# Editing a minibinder against a SiaC family protein

Our target, a SiaC family regulatory phosphoprotein domain-containing protein from a Flavobacteriales bacterium: MESLVIPHTDDTPYVNLDIEKGFFVLENCSFPEDAAGFYTPILEALKSYLAMAPKSFTCEIKLKYFNTSSAKQLLQLFEIIRQISGHCTTTVTWFYDKGDKDMQQAAERYSRLSGVVIVTKEN

Our starting binder, 65 residues long: SESDAEELFSFVEMIIEEFAKENPDGKKGRRIERKILNAVLDFLEEGPESLEDFEERVQNLLSRQ

Here is the predicted structure of the unmutated complex.
């Protein structure tokens, strides 16, 4: 498989899955018109990465905003990350802006729902 | 469950779209969407009592705007 890089737009986040480093990031805003269409190649790339029996995985969530259809896709994304964490050392950090209690709460809820340990870090 | 999650997300997507039509500013829409989203995630975590109870909670959030 190859690394996946998607440049951000006004409506969609920057995406980087660097398979050599074992690094994944979502950054900027996510409110695509077709969330399933946008996220499907990302979910497939993470499943392919899992199938490679990786040695480590570092995930950073740097979303400033995400809509409800993206939230549904993130749940599937964290389920794949949970499976990755069963094979290798995995670190997941969710960055939030000072005072954004809703984003911090969302990160905590995703952690409990998926069983992935998510460390929240203030920007 | 995945079936329950799909129903919840479909329900809230319709409500958020309707709210956005009535509030073209976008700022109120984003704020209420964040609150509704956290309610969805909380409901999924604690287990469903009923979709009707969830729908009522969402309507109460909207009425405070």
């Amino acid at each position: 498989m190859e690394s996946l890089v998607i440049p951000h737009t006004d409506d969609t986040p920057y995406v980087n899955l660097d398979i050599e480093k074992g690094f994944f990031v979502l950054e900027n805003c996510s409110f695509p018109e077709d969330a399933a269409g946008f996220y499907t190649p990302i979910l497939e790339a993470l499943k392919s990465y899992l199938a490679m029996a990786p040695k480590s995985f570092t995930c950073e969530i740097k979303l400033k905003y995400f809509n409800t259809s993206s939230a549904k896709q993130l749940l599937q994304l964290f389920e794949i990350i949970r499976q990755i964490s069963g094979h290798c050392t995995t670190t997941v950090t969710w960055f939030y802006d000072k005072g954004d209690k809703d984003m911090q709460q969302a990160a905590e809820r995703y952690s409990r729902l998926s069983g992935v340990v998510i460390v929240t870090k203030e920007n | 469950s995945e079936s329950d999650a799909e129903e919840l997300f479909s329900f809230v997507e319709m409500i958020i779209e309707e709210f956005a039509k009535e509030n073209p500013d976008g700022k109120k829409g984003r704020r209420i969407e964040r609150k509704i989203l956290n309610a969805v995630l909380d409901f999924l975590e604690e287990g469903p009592e009923s979709l009707e109870d969830f729908e009522e909670r969402v309507q109460n959030l909207l009425s405070r705007q």

The target site combines a loop, Lys64 to Asn67, a helical stretch from Thr68 to Leu75, and a second stretch from Asp100 to Leu113. The binder meets it with helices 1 and 2.

Every structure and binding outcome here is computed, and nothing has been measured. We compare each design with the parent, the best design so far. Edited residues always belong to the binder.

## 1. D42G

We begin on helix 2, where Asp42 lies against the target's Arg109 and forms a salt bridge with it.

With D42G, predicted binding is stronger, and we have a new parent. Glycine hardly reaches Arg109, but the binder's Glu45 now bridges to it. Removing Asp42 may free the arginine for a better-placed partner.

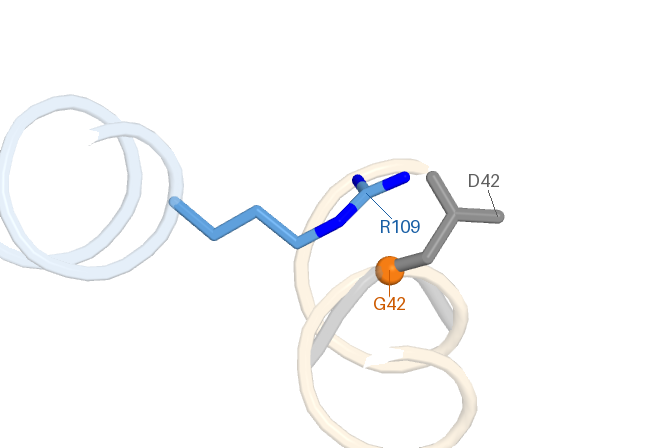
D42G beside target Arg109, with the old side chain in gray, the new in orange and target residues in blue. The close-ups each come from a single predicted structure, whose polar contacts are dashed; only those that persist from model to model count as bonds in the text.

## 2. N38Q

Asn38 hydrogen-bonds to the backbone of target Asp102 and Ala106, and rests against Gln105 and Ala106.

N38Q scores below the parent. Glutamine holds on to Asp102 alone, and among nearby shifts, the binder's Lys35 loses its salt bridge. The longer side chain probably overshoots a spacing that suits asparagine.

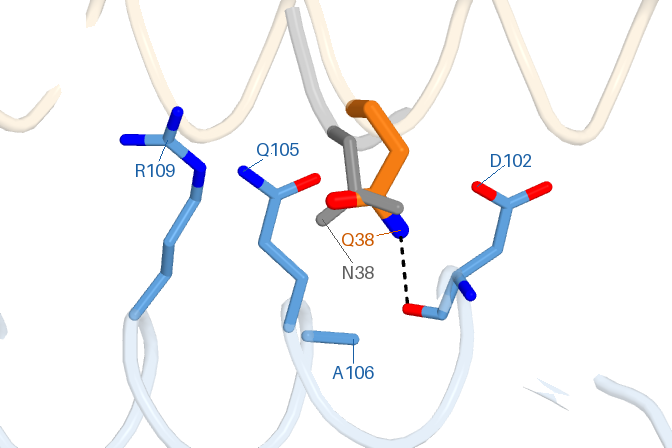
N38Q with target Asp102, Gln105, Ala106 and Arg109.

## 3. K35H

Now take Lys35 itself, whose salt bridge is to target Asp102.

K35H is predicted to weaken binding. Histidine only grazes Asp102, likely because it is shorter and mostly uncharged.

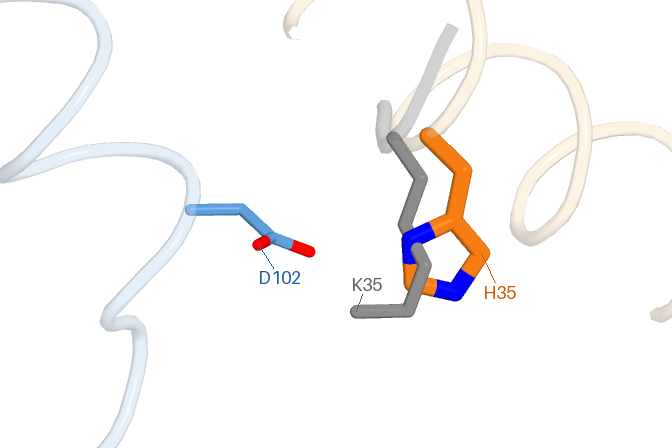
K35H beside target Asp102.

## 4. E45Q

Glu45 pairs with the target's Arg109 and Arg112 and leans on Leu113. E45Q keeps its shape but removes its charge.

The design ranks far lower, with no reliable bound arrangement to inspect. Since little else changes chemically, we infer that negative charge beside these arginines is central.

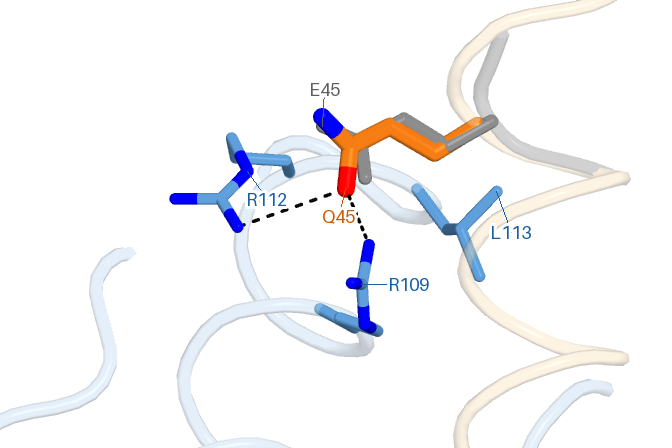
E45Q with target Arg109, Arg112 and Leu113.

## 5. L37I

Leu37 sits against the target's Phe66, Thr68 and Ala71. L37I moves its branch closer to the backbone.

Predicted binding is much stronger, and we carry the edit forward. Isoleucine keeps those neighbors and adds Asn67. The binder's Asn38 gains a hydrogen bond to Gln105, though Glu33 loses one to Thr68. The new shape seems to seat helix 2 better.

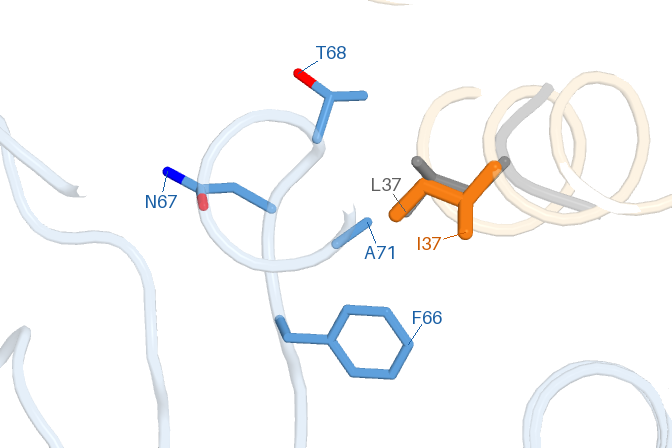
L37I with target Phe66, Asn67, Thr68 and Ala71.

## 6. M14Q, G29T, R30Q and R57K

Here M14Q on helix 1, G29T and R30Q on helix 2, and R57K on helix 3 arrive together. Of the old residues, only Arg30 steadily touches the target, at Tyr65.

The design scores above the parent, and all four edits stay. Gln30 still meets Tyr65, the others remain off the interface, and the binder's Glu33 recovers its hydrogen bond to Thr68. We cannot credit any single edit.

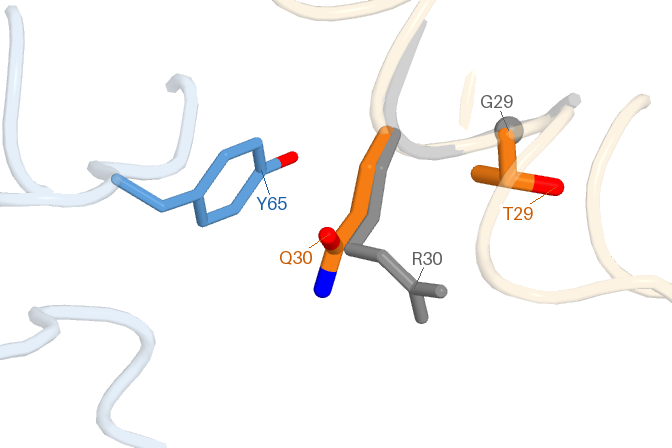
R30Q and G29T near target Tyr65.

## 7. K28L

Lys28, on helix 2, has no lasting contact with the target.

K28L leaves predicted binding about level, so the parent stands. Leucine makes no steady contact either. Elsewhere, the binder's Glu33 settles against Tyr65 and its Glu46 bridges to Arg109, without evident benefit.

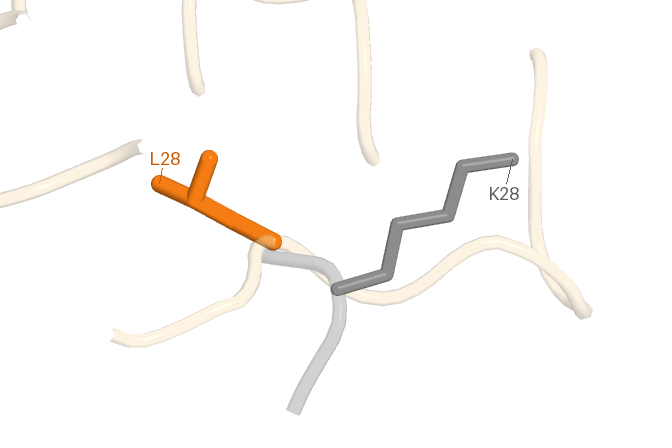
K28L, with the old binder laid onto the new pose and no target residue close enough to draw.

## 8. E18Q

Glu18 lies on helix 1, also off the interface.

E18Q ranks alongside the parent and is not kept. Glutamine stays clear of the target, so this charge probably has no partner there to lose.

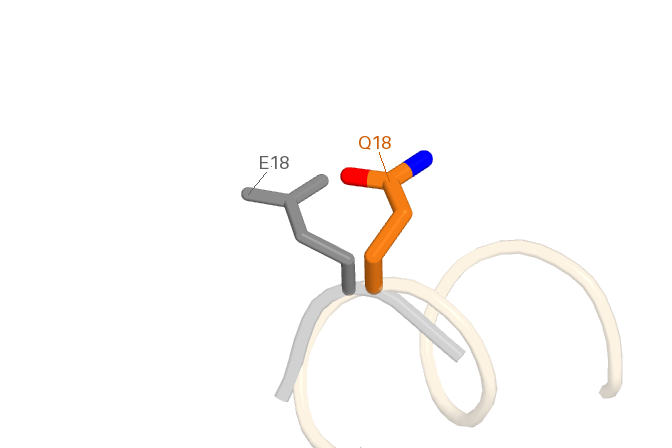
E18Q, with no target residue close enough to draw.

## 9. L41V

Back on helix 2, Leu41 nestles among target Ala106, Arg109, Tyr110 and Leu113.

Predicted binding is weaker with L41V. Valine still touches Arg109 and Tyr110 but loses Ala106 and Leu113. It appears too short to fill this largely nonpolar patch.

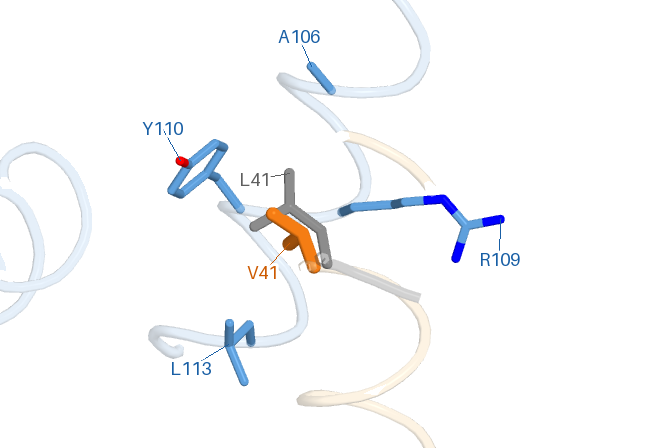
L41V with target Ala106, Arg109, Tyr110 and Leu113.

## 10. E13N, Q30W, N38H and L41I

E13N changes a residue lying against target Thr68 and Ser69, and Q30W one against Tyr65. N38H replaces the hydrogen-bonding asparagine, and L41I the leucine we just examined.

Together they score far below the parent, and the model cannot place the binder with confidence. Disturbing positions 38 and 41 is a plausible cause, given their single edits, but the effects cannot be separated.

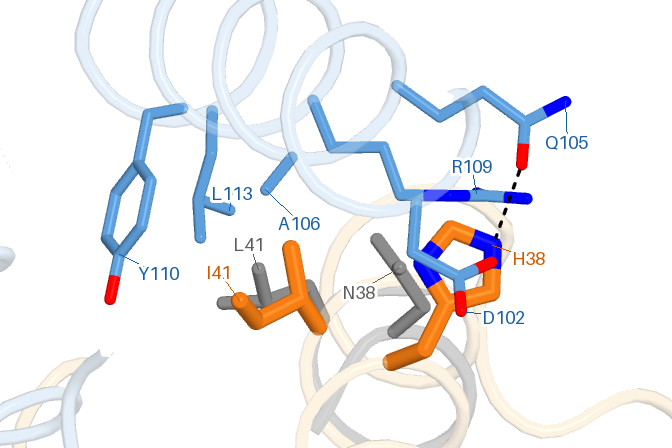
N38H and L41I with target Asp102, Gln105, Ala106, Arg109, Tyr110 and Leu113.

## 11. E13L, E33L, N38L and L44I

E13L, E33L and N38L put leucine in place of polar interface residues, including Glu33, which hydrogen-bonds to target Tyr65 and Thr68. L44I reshapes a contact with Leu113.

This set is predicted to weaken binding greatly, and the bound arrangement is again uncertain. Leucine side chains cannot hydrogen-bond, so polar target groups may be left without partners, though no one edit can be blamed.

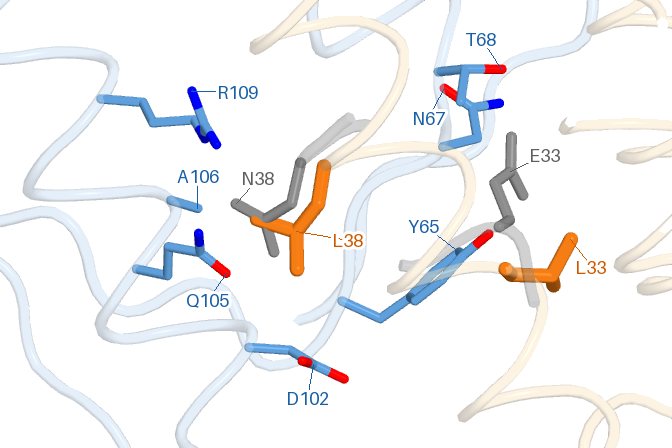
N38L and E33L with target Tyr65, Asn67, Thr68, Asp102, Gln105, Ala106 and Arg109.

## 12. A5M

Ala5, early in helix 1, makes no steady contact with the target.

A5M ranks higher and becomes the parent. Methionine reaches the target's Leu75, and its long, flexible side chain likely buries more nonpolar surface at the edge of the site.

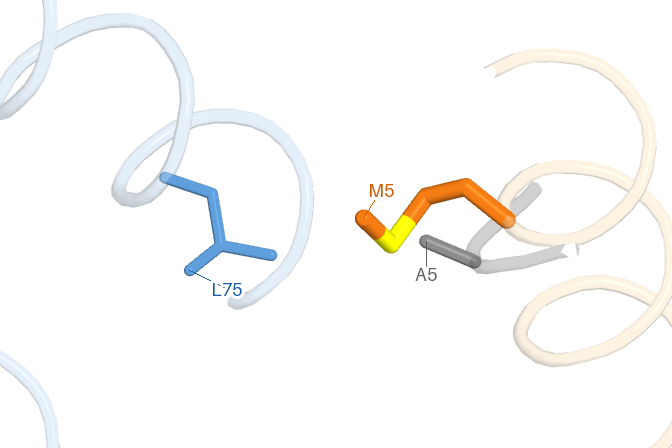
A5M beside target Leu75.

## 13. R34T

Arg34 hydrogen-bonds to the backbone of target Lys64, bridges to Asp100, and lies against Tyr65 and Asp102.

With R34T, predicted binding is essentially unchanged, and we keep arginine. Threonine retains only the Asp102 contact. The contacts alone don't explain why losing so much costs so little.

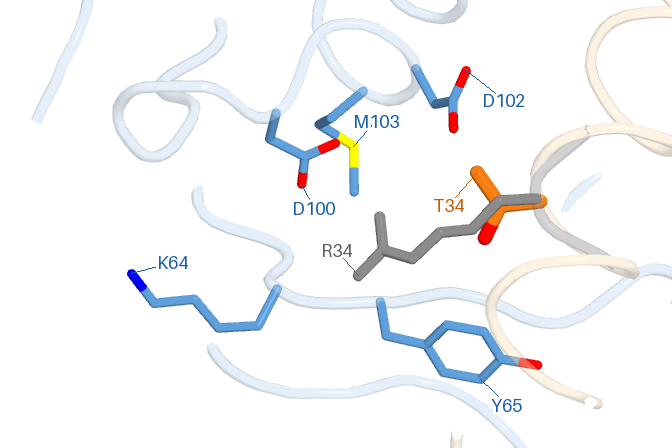
R34T with target Lys64, Tyr65, Asp100, Asp102 and Met103.

## 14. Q30H

Gln30 rests on the target's Tyr65.

Q30H scores about even with the parent, which stays. Histidine meets the same ring, suggesting that this contact is undemanding.

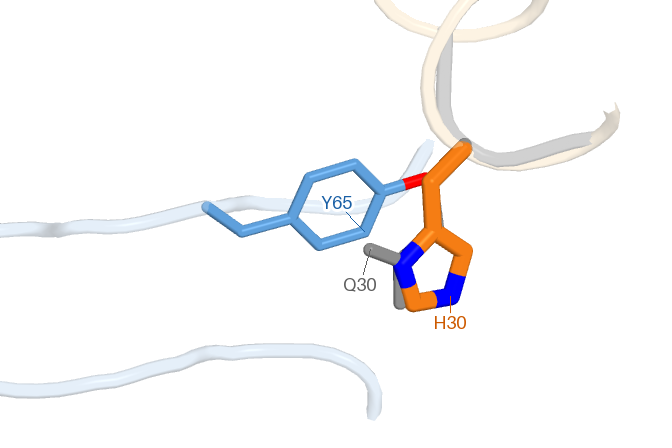
Q30H beside target Tyr65.

## 15. G42E

Gly42 just brushes target Arg109, and G42E puts an acid back here.

The ranking hardly moves, so glycine remains. Glutamate bridges to Arg109 while the binder's Glu45 keeps its own bridge. Unlike aspartate, the longer acid may share the arginine comfortably, but the extra pairing seems to add little.

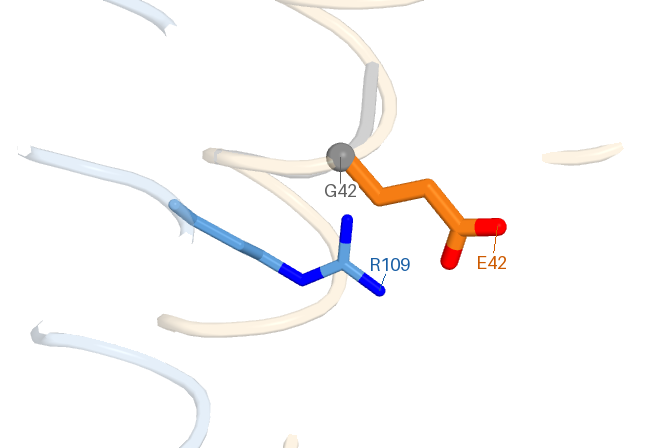
G42E beside target Arg109.

## 16. E6N

On helix 1, Glu6 forms a salt bridge with the target's Lys72.

Predicted binding holds roughly steady with E6N, and the parent is retained. Asparagine hydrogen-bonds to the same lysine, so a neutral polar partner appears sufficient.

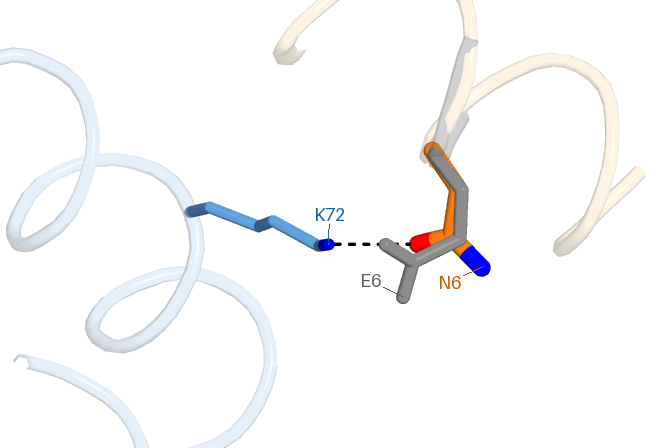
E6N beside target Lys72.

## 17. Q30R

Q30R returns Gln30, the neighbor of target Tyr65, to its starting identity.

The design ties approximately with the parent and is not adopted. Arginine also rests on Tyr65. This suggests that R30Q contributed little to the gain in design 6.

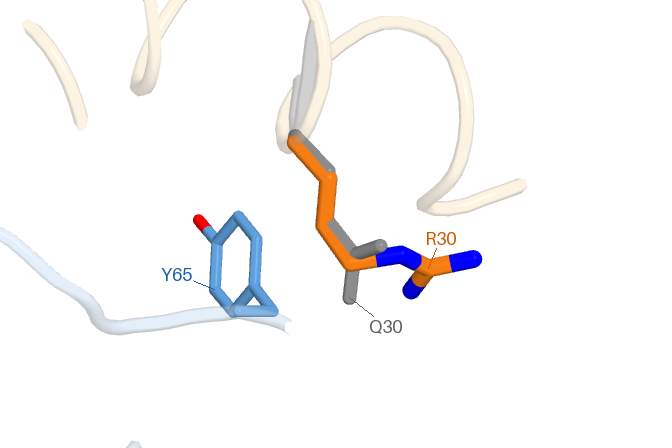
Q30R beside target Tyr65.

## What this target wants

The best overall is design 12, carrying A5M, M14Q, G29T, R30Q, L37I, D42G and R57K. It ranks far higher than the start, and its interface is predicted with confidence.

Its sequence: SESDMEELFSFVEQIIEEFAKENPDGKKTQRIERKIINAVLGFLEEGPESLEDFEEKVQNLLSRQ

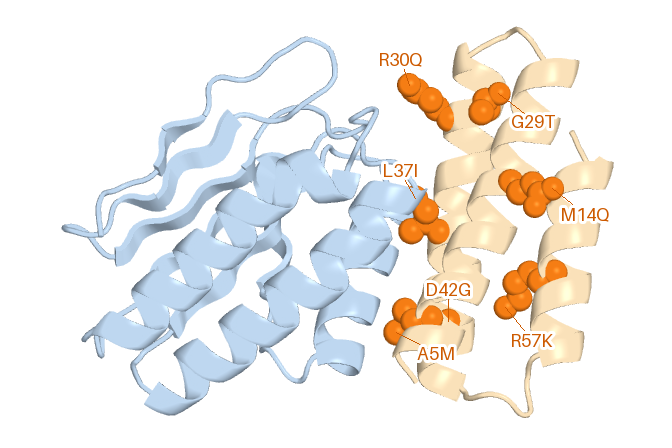
The final complex, with the target in pale blue, the binder in pale orange and side chains that differ from the start as orange spheres.

The predictions favor closely fitted nonpolar side chains along helix 2: isoleucine at 37 against the target's Phe66 to Ala71, and leucine at 41, spanning Ala106 to Leu113. On helix 1, they favor methionine at 5, reaching Leu75.

Around these, they favor an acid at 45 for the target's Arg109 and Arg112, asparagine at 38 for the backbone of Asp102 and Ala106, and lysine at 35 for Asp102. The binder's Phe9, Glu13, Glu33 and Leu44 also line the interface, but none was edited alone.

There is modelled latitude for asparagine at 6, histidine or arginine at 30, threonine at 34 and glutamate at 42. The changes to avoid, by these predictions, are neutralizing 45, shortening 41, lengthening 38, putting histidine at 35, restoring aspartate at 42, and replacing several interface residues at once, especially the hydrogen-bonding ones.